# Mutations in a nanobody designed against Csx16

The target is the bacterial CRISPR-associated protein Csx16.

Target sequence: MATYFVTRHGGALDWAARHNVMIDRALSHLRIEEIRPGDVVIGILPVHLAAEICAKPARYIQIAMDLPEERRGIELSADDMERHHARLVEYRVERAR

Starting nanobody, numbered sequentially along the chain: QVQLVESGGGLVQAGGSLRLSCAASGRTSGIHQSGWFRQAPGKEREFVAVVFWADGSTDYAHSVKGRFTISRDNAKNTVYLQMNSLKPEDTAVYYCAVLREEAPGDYYRYWGQGTQVTVSS

Computed backbone of the complex, before any changes:
């Protein structure tokens, strides 16, 4: 079983290290075909990808932050993530239809 | 790929000091971060310290902050862990690890074989 960390933000890798997040592989883009039952995927992913992860079955853990609307989409440093209270929250996501 | 060799472990009395070294060889370009982890008998491997290659910044587990210092060699490819004020609860196998970019946006973690640190009371 492997822990995947999926992010487009370089600062997120720094943040993960500072918070004792054990990562086997970090990717800028999720490759869903590589995810196996029992794997852990950490990131900020669209709901449909989170549902695909959970359907493997695998675990989806979101990096949750308290971001103001005007800062969405901006490249974040690890210090930015700390300032916005980044934390890990596990979700079970299922597509209804 | 990347080969990591730890050294400097051993037996030391409580209150003593040790300096661990980690030499990286092979494909050492693209290292994003280097760090130390430890595993005590019957426990899960836990983070100890990290140094980031881009800016040289460091971070530590709360249990070692103020006692342990991670540093890297100016010549590159070697990181150190200076361990001061050692306690019996610091007894563990200490592992060096790097996170290296193998391809754009694709990082893999590499581990050393570990070095034993034993702190006697």
């Amino acid at each position: 079983m492997a822990t995947y960390f999926v992010t487009r933000h370089g600062g997120a890798l720094d943040w993960a290290a500072r918070h004792n997040v054990m990562i086997d592989r970090a990717l800028s883009h999720l490759r869903i075909e590589e995810i196996r039952p029992g794997d852990v995927v950490i990131g900020i992913l669209p709901v449909h990808l989170a549902a695909e992860i959970c359907a493997k079955p695998a675990r989806y853990i979101q990096i949750a932050m308290d971001l103001p609307e005007e800062r969405r989409g901006i490249e974040l440093s690890a210090d930015d993530m700390e300032r916005h209270h980044a934390r890990l929250v596990e979700y079970r996501v299922e597509r209804a239809r | 790929q990347v080969q990591l060799v730890e050294s400097g472990g051993g037996l030391v009395q409580a209150g003593g000091s040790l300096r661990l070294s980690c030499a990286a060889s092979g494909r050492t370009s693209g290292i994003h971060q280097s760090g130390w982890f430890r595993q005590a008998p019957g426990k899960e491997r836990e983070f100890v310290a990290v140094v980031f290659w881009a800016d040289g910044s460091t971070d530590y587990a709360h249990s070692v902050k103020g006692r342990f210092t991670i540093s890297r060699d100016n010549a590159k490819n070697t990181v150190y862990l200076q361990m001061n004020s050692l306690k019996p609860e610091d007894t563990a196998v200490y592992y060096c690890a790097v996170l290296r970019e193998e391809a754009p946006g694709d990082y893999y973690r590499y581990w050393g074989q570990g070095t034993q640190v034993t702190v006697s009371s």

All structures and outcomes here are computed predictions, and none is an experimental measurement.

## Design 1: Y107A

Y107A, in the nanobody's CDR3, is predicted to be damaging. In the parent, here the starting nanobody, Tyr107 rests against target Leu13 and Ala26 and forms a main-chain hydrogen bond with Ala26. Alanine could keep that bond but lacks the ring, and no reliable complex emerges. The ring may matter in this setting, and the parent stays.

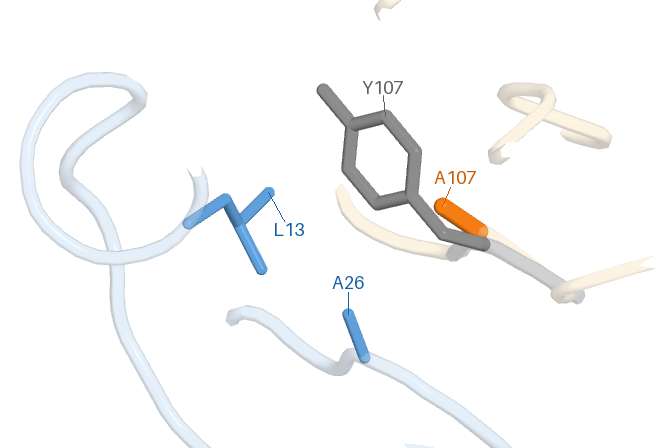
Y107A beside target Leu13 and Ala26, with the old side chain gray, the new one orange and target residues blue. These views use one predicted model apiece and draw its polar contacts as dashes; the text goes by what most predictions agree on, which may be fewer bonds.

## Design 2: F52Y and Y107N

With F52Y in CDR2 and Y107N in CDR3, predicted affinity decreases. The first adds a hydroxyl to a ring lying against target Asp14, and the second puts a small polar amide where tyrosine meets target Leu13. The binder cannot be placed with confidence, and either mutation could be responsible. Neither is kept.

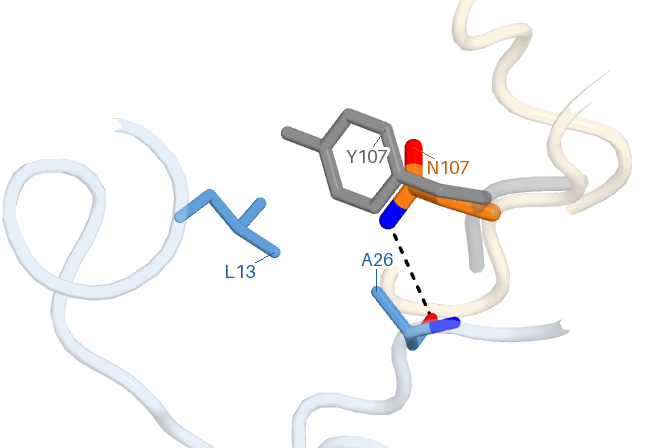
Y107N with target Leu13 and Ala26.

## Design 3: G105L and D106Y

The CDR3 pair G105L and D106Y makes predicted binding much weaker. The parent's Gly105 hydrogen-bonds to target Ser28, backbone to backbone, while its Asp106 forms salt bridges with target Arg25 and Arg31 and touches Leu27. Tyrosine removes that complementary charge, and leucine may crowd the loop. The binding mode becomes uncertain, and both mutations are dropped.

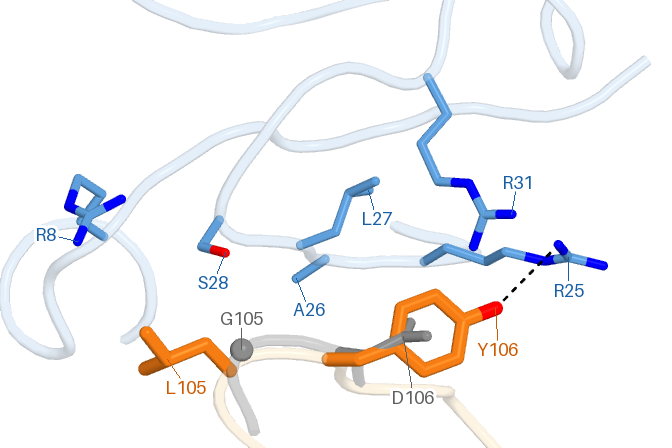
G105L and D106Y near target Arg25, Leu27, Ser28 and Arg31.

## Design 4: H32S and G105A

Combining H32S in CDR1 with G105A is predicted to be severely harmful. The parent's His32 contacts target Leu13 and hydrogen-bonds to Asp14, which the shorter serine may be unable to reach. Alanine adds a methyl group where the binder's backbone meets target Ser28. No dependable structure results, and the two effects cannot be separated. The parent is retained.

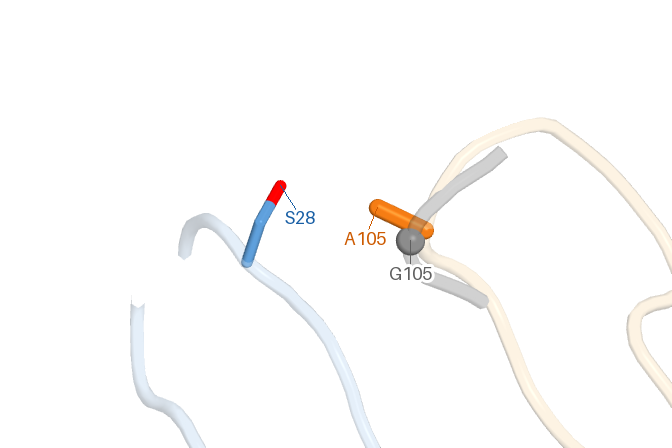
G105A next to target Ser28.

## Design 5: G105P and Y108I

A nanobody carrying G105P and Y108I is less likely to bind, by the model. Proline restricts the backbone and has no amide hydrogen, which could disturb the pairing with target Ser28. Isoleucine cannot reproduce the hydrogen bond from the parent's Tyr108 side chain to target Arg25, against which the ring also lies. Both explanations are tentative because the complex is poorly defined, and the pair is discarded.

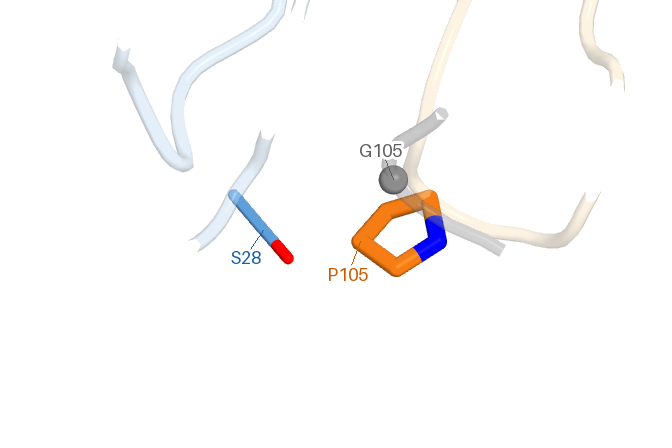
G105P alongside target Ser28.

## Design 6: R109I

Predicted affinity decreases sharply with R109I in CDR3. The parent's Arg109 hydrogen-bonds to the backbone of target Ile23, and its own main chain pairs with that of Asp24. Isoleucine has no side-chain donor, and its branching may interfere with the main-chain pairing. No convincing arrangement is found, but this single mutation suggests that the long, polar side chain matters. Arg109 stays.

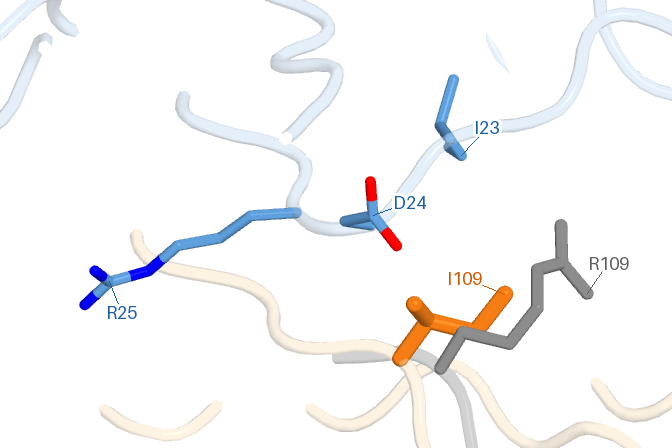
R109I with target Ile23, Asp24 and Arg25.

## Design 7: D106W and Y107W

D106W and Y107W together are predicted to be very damaging. The binder gives up the carboxylate that pairs with target Arg25 and Arg31, and gains adjacent bulky rings where it follows the target's strand at Ala26 and Leu27. Lost charge, crowding or both could explain why its placement becomes unreliable. The parent is unchanged.

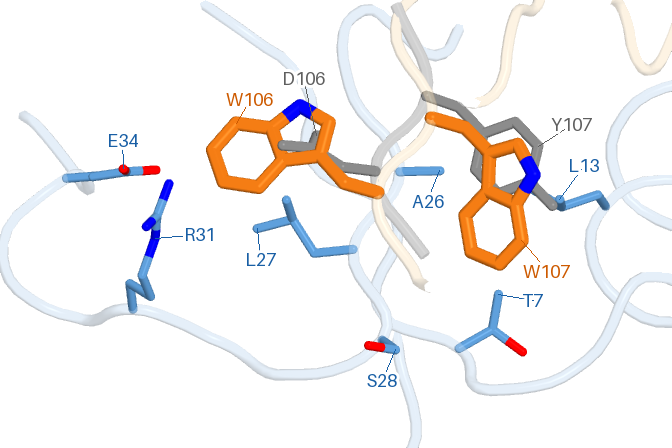
D106W and Y107W near target Leu13, Ala26, Leu27 and Arg31.

## Design 8: H32L

Predicted binding is weaker with H32L. Leucine could in principle maintain the parent's nonpolar contact with target Leu13, but it cannot replace the histidine's hydrogen bond to Asp14. This suggests that the helix is better served by a polar partner, although the modelled complex is too uncertain to confirm it. His32 is kept.

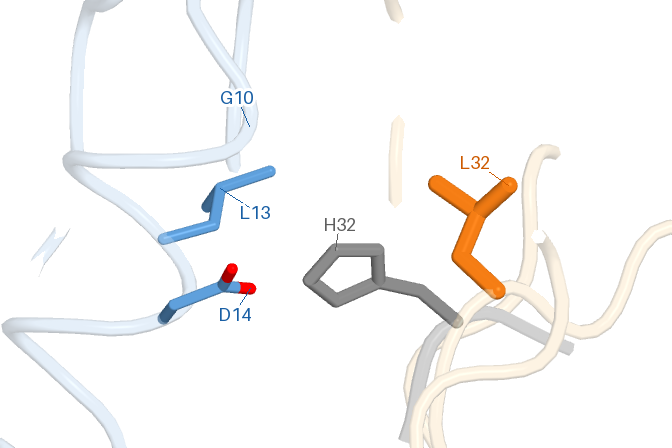
H32L beside target Gly10, Leu13 and Asp14.

## Design 9: G105F and Y107E

G105F with Y107E is predicted to be harmful. Phenylalanine brings a large ring to the backbone contact with target Ser28, and glutamate puts a charge beside the nonpolar target residues Leu13 and Ala26. Either could be unfavorable, and without a trustworthy structure their shares remain unknown. Neither is carried forward.

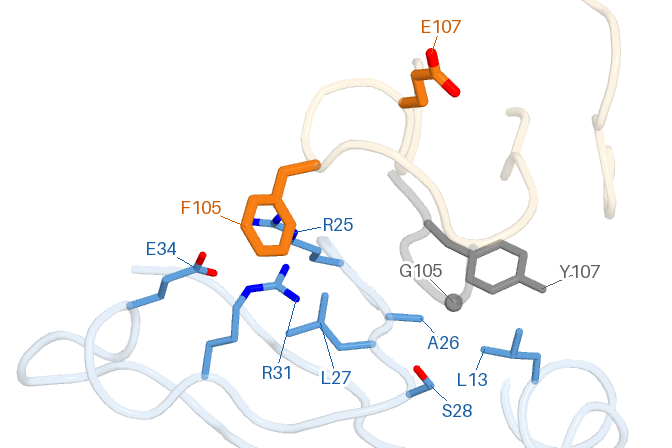
G105F and Y107E laid onto the parent's pose, near target Leu13, Ala26 and Ser28.

## Design 10: Y107A and Y108R

Y107A with Y108R is predicted to be advantageous. The binder's Ala107 keeps the main-chain hydrogen bond to target Ala26 but loses the ring's packing, and His32 no longer touches target Leu13. The new Arg108 lies against target Arg25 without the tyrosine's hydrogen bond, bringing like charges close together.

Since Y107A alone lowers predicted affinity, Y108R makes the difference when alanine occupies position 107. The contacts do not readily explain why. Arginines can stack despite their charge, and the binder's Asp106 may offset some repulsion, but this is conjecture. This design becomes the parent.

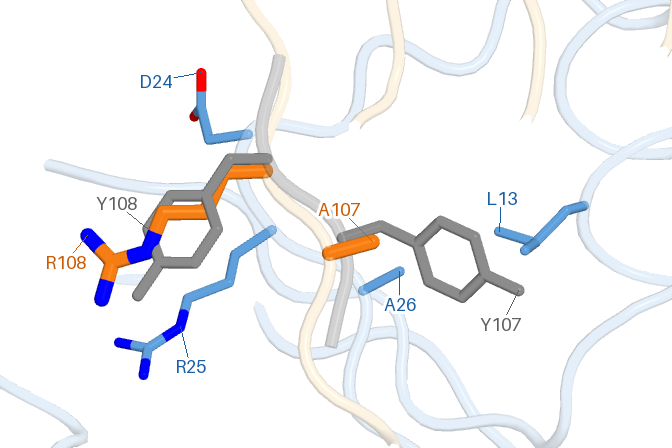
Y107A and Y108R with target Leu13, Asp24, Arg25 and Ala26.

## Design 11: G105Q

G105Q leaves the new parent much less likely to bind, by the model. Glutamine introduces a long side chain where the binder's backbone bonds to target Ser28, and the model no longer settles on a complex. This mutation isolates position 105, and agrees with every earlier design that replaces the glycine. The loop probably needs glycine's small size or conformational freedom, and Gly105 remains.

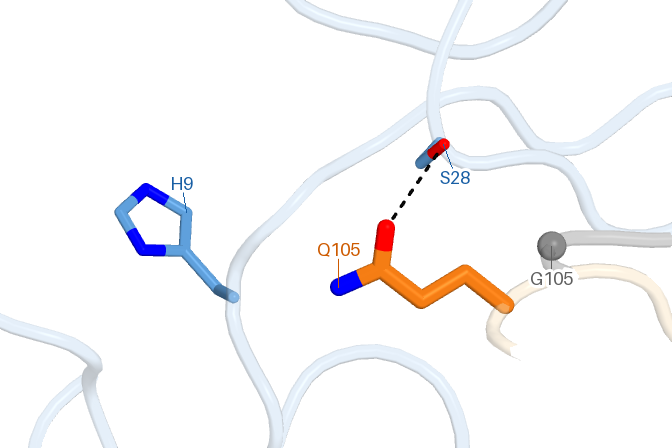
G105Q near target His9 and Ser28.

## Design 12: R108A

Predicted affinity decreases with R108A. Alanine removes the like-charge pairing with target Arg25, yet it only grazes that residue and Asp24, whereas arginine lies against Arg25. The packing of the long side chain therefore seems to outweigh any repulsion. The parent keeps Arg108.

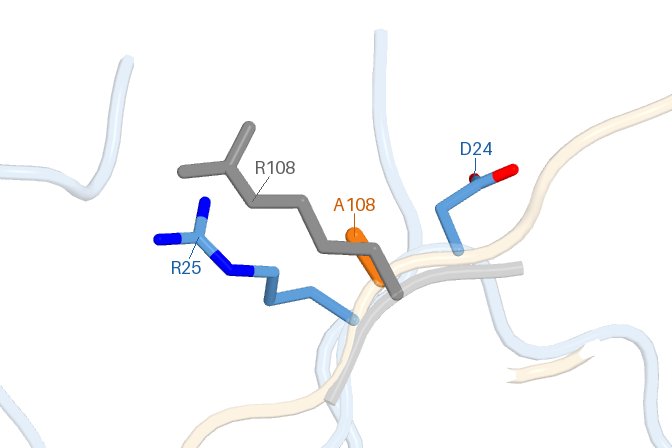
R108A with target Asp24 and Arg25.

## Design 13: F52G

Predicted binding is much stronger with F52G. The parent's Phe52 presses against target Asp14, which glycine hardly reaches. The gains appear elsewhere: the binder's Gln33 now hydrogen-bonds to Asp14 and to the backbone of target Leu13, and its Leu99 meets target Ile23. Framework Phe47 loses its packing against target Asn20.

A plausible reading is that the ring obstructs the helix, and that removing it lets a polar partner reach the aspartate. This would also fit design 2, which keeps a ring here. F52G joins Y107A and Y108R in the new parent.

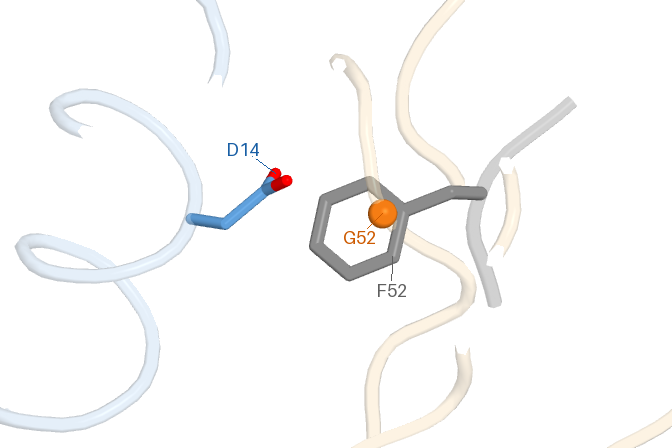
F52G beside target Asp14.

## Design 14: A107Y

Restoring the tyrosine with A107Y is predicted to be strongly damaging. The binder's Tyr107 again rests on target Leu13 and Ala26, the main-chain bond persists, and Phe47 regains its packing against target Asn20. However, the binder's Leu99 loses target Ile23, and its Arg108 no longer lies against Arg25.

The ring that is favored in the starting nanobody thus appears to conflict with the fit reached with Gly52 and Arg108. The preferred size at position 107 depends on the other residues present, and Ala107 is retained.

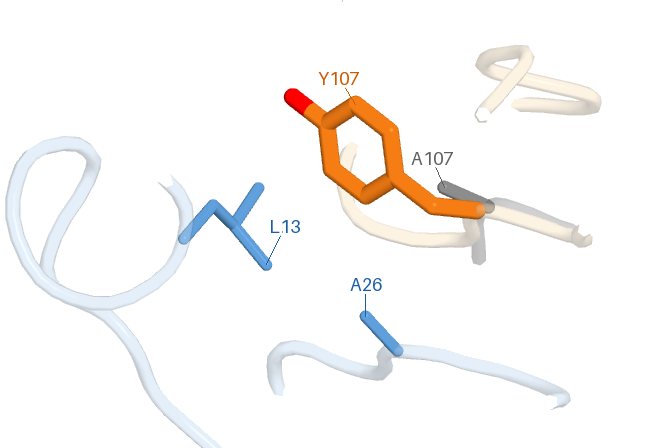
A107Y with target Leu13 and Ala26.

## Design 15: D59K and D106M

Predicted affinity decreases greatly with D59K in CDR2 and D106M in CDR3. In this parent, Asp59 forms a salt bridge with target Arg18, whereas lysine rests against Asn20 instead. Methionine preserves the contact with target Leu27 but loses the salt bridges to Arg25 and Arg31.

The binder also shifts. Its Gln33 loses the hydrogen bonds to target Leu13 and Asp14, Phe47 moves from target Ala17 to Met22, and His32 and Glu101 come to touch Leu13. These new contacts apparently cannot compensate for the lost polar interactions, though neither mutation can be singled out. Both aspartates stay.

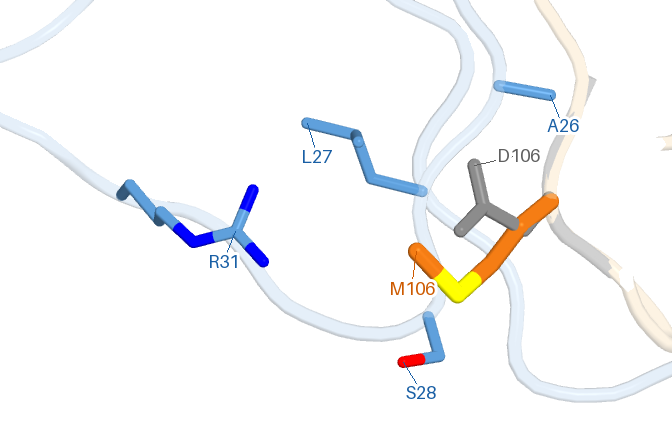
D106M near target Ala26, Leu27, Ser28 and Arg31, with the old binder laid onto the new pose.

## Design 16: A107P and R108K

A107P with R108K is predicted to be highly harmful. Proline lacks an amide hydrogen and may break the binder's main-chain pairing with target Ala26. Lysine keeps the positive charge but lacks the flat guanidinium group that could stack on target Arg25. The structure is too uncertain to distinguish these possibilities, and the parent stands.

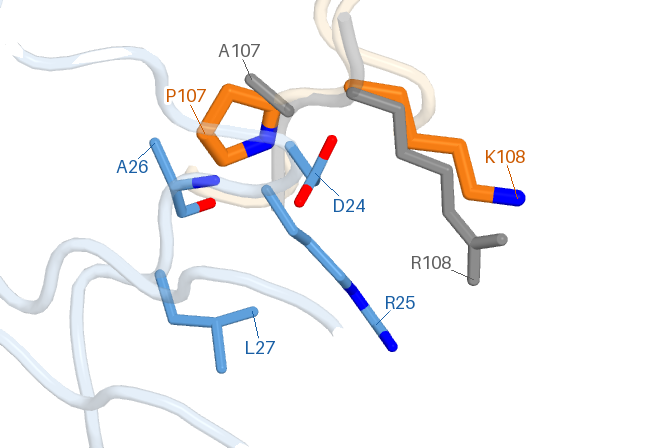
A107P and R108K laid onto the parent's pose, near target Asp24, Arg25, Ala26 and Leu27.

## The resulting nanobody

The best overall is design 13, which carries F52G, Y107A and Y108R. Its complex is modelled with confidence, and its predicted binding is much stronger than that of the starting nanobody.

Final sequence: QVQLVESGGGLVQAGGSLRLSCAASGRTSGIHQSGWFRQAPGKEREFVAVVGWADGSTDYAHSVKGRFTISRDNAKNTVYLQMNSLKPEDTAVYYCAVLREEAPGDARRYWGQGTQVTVSS

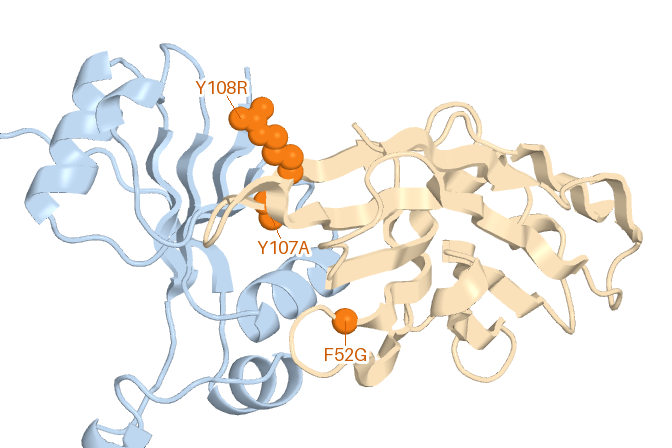
The whole final complex, with the target pale blue, the binder pale orange and side chains that differ from the start as orange spheres.

## What the predictions favor against Csx16

Along the target's stretch from Asp24 to Ser28, the predictions favor a CDR3 that pairs through its backbone, with binder Gly105, Ala107 and Arg109 bonding to Ser28, Ala26 and Asp24 respectively. Position 105 is best left as glycine, and position 109 as an arginine that also bonds to the backbone of target Ile23. Arginine at 108 is preferred to alanine despite the charge of target Arg25. Once Gly52 and Arg108 are present, position 107 favors alanine over tyrosine.

At the target's helix, the predictions favor glycine at binder position 52 and a polar partner for Asp14, supplied by Gln33 and supported by the backbone of Trp53 and Ala54. Binder Asp59 complements target Arg18, as Asp106 does Arg25 and Arg31, although neither aspartate is tested alone. Nonpolar contacts complete the modelled interface: binder Trp53 and Leu99 cover target Leu13, Leu99 also meets Ile23, Phe47 lies on Ala17 and Arg18, and Phe37 and Trp111 meet Met22.

The predictions disfavor a ring at position 52, any side chain tried at 105, leucine at 32 and isoleucine at 109. With less certainty, since these mutations come in pairs, they also argue against removing the acidic partners of the target's arginines or putting proline into the paired stretch of CDR3.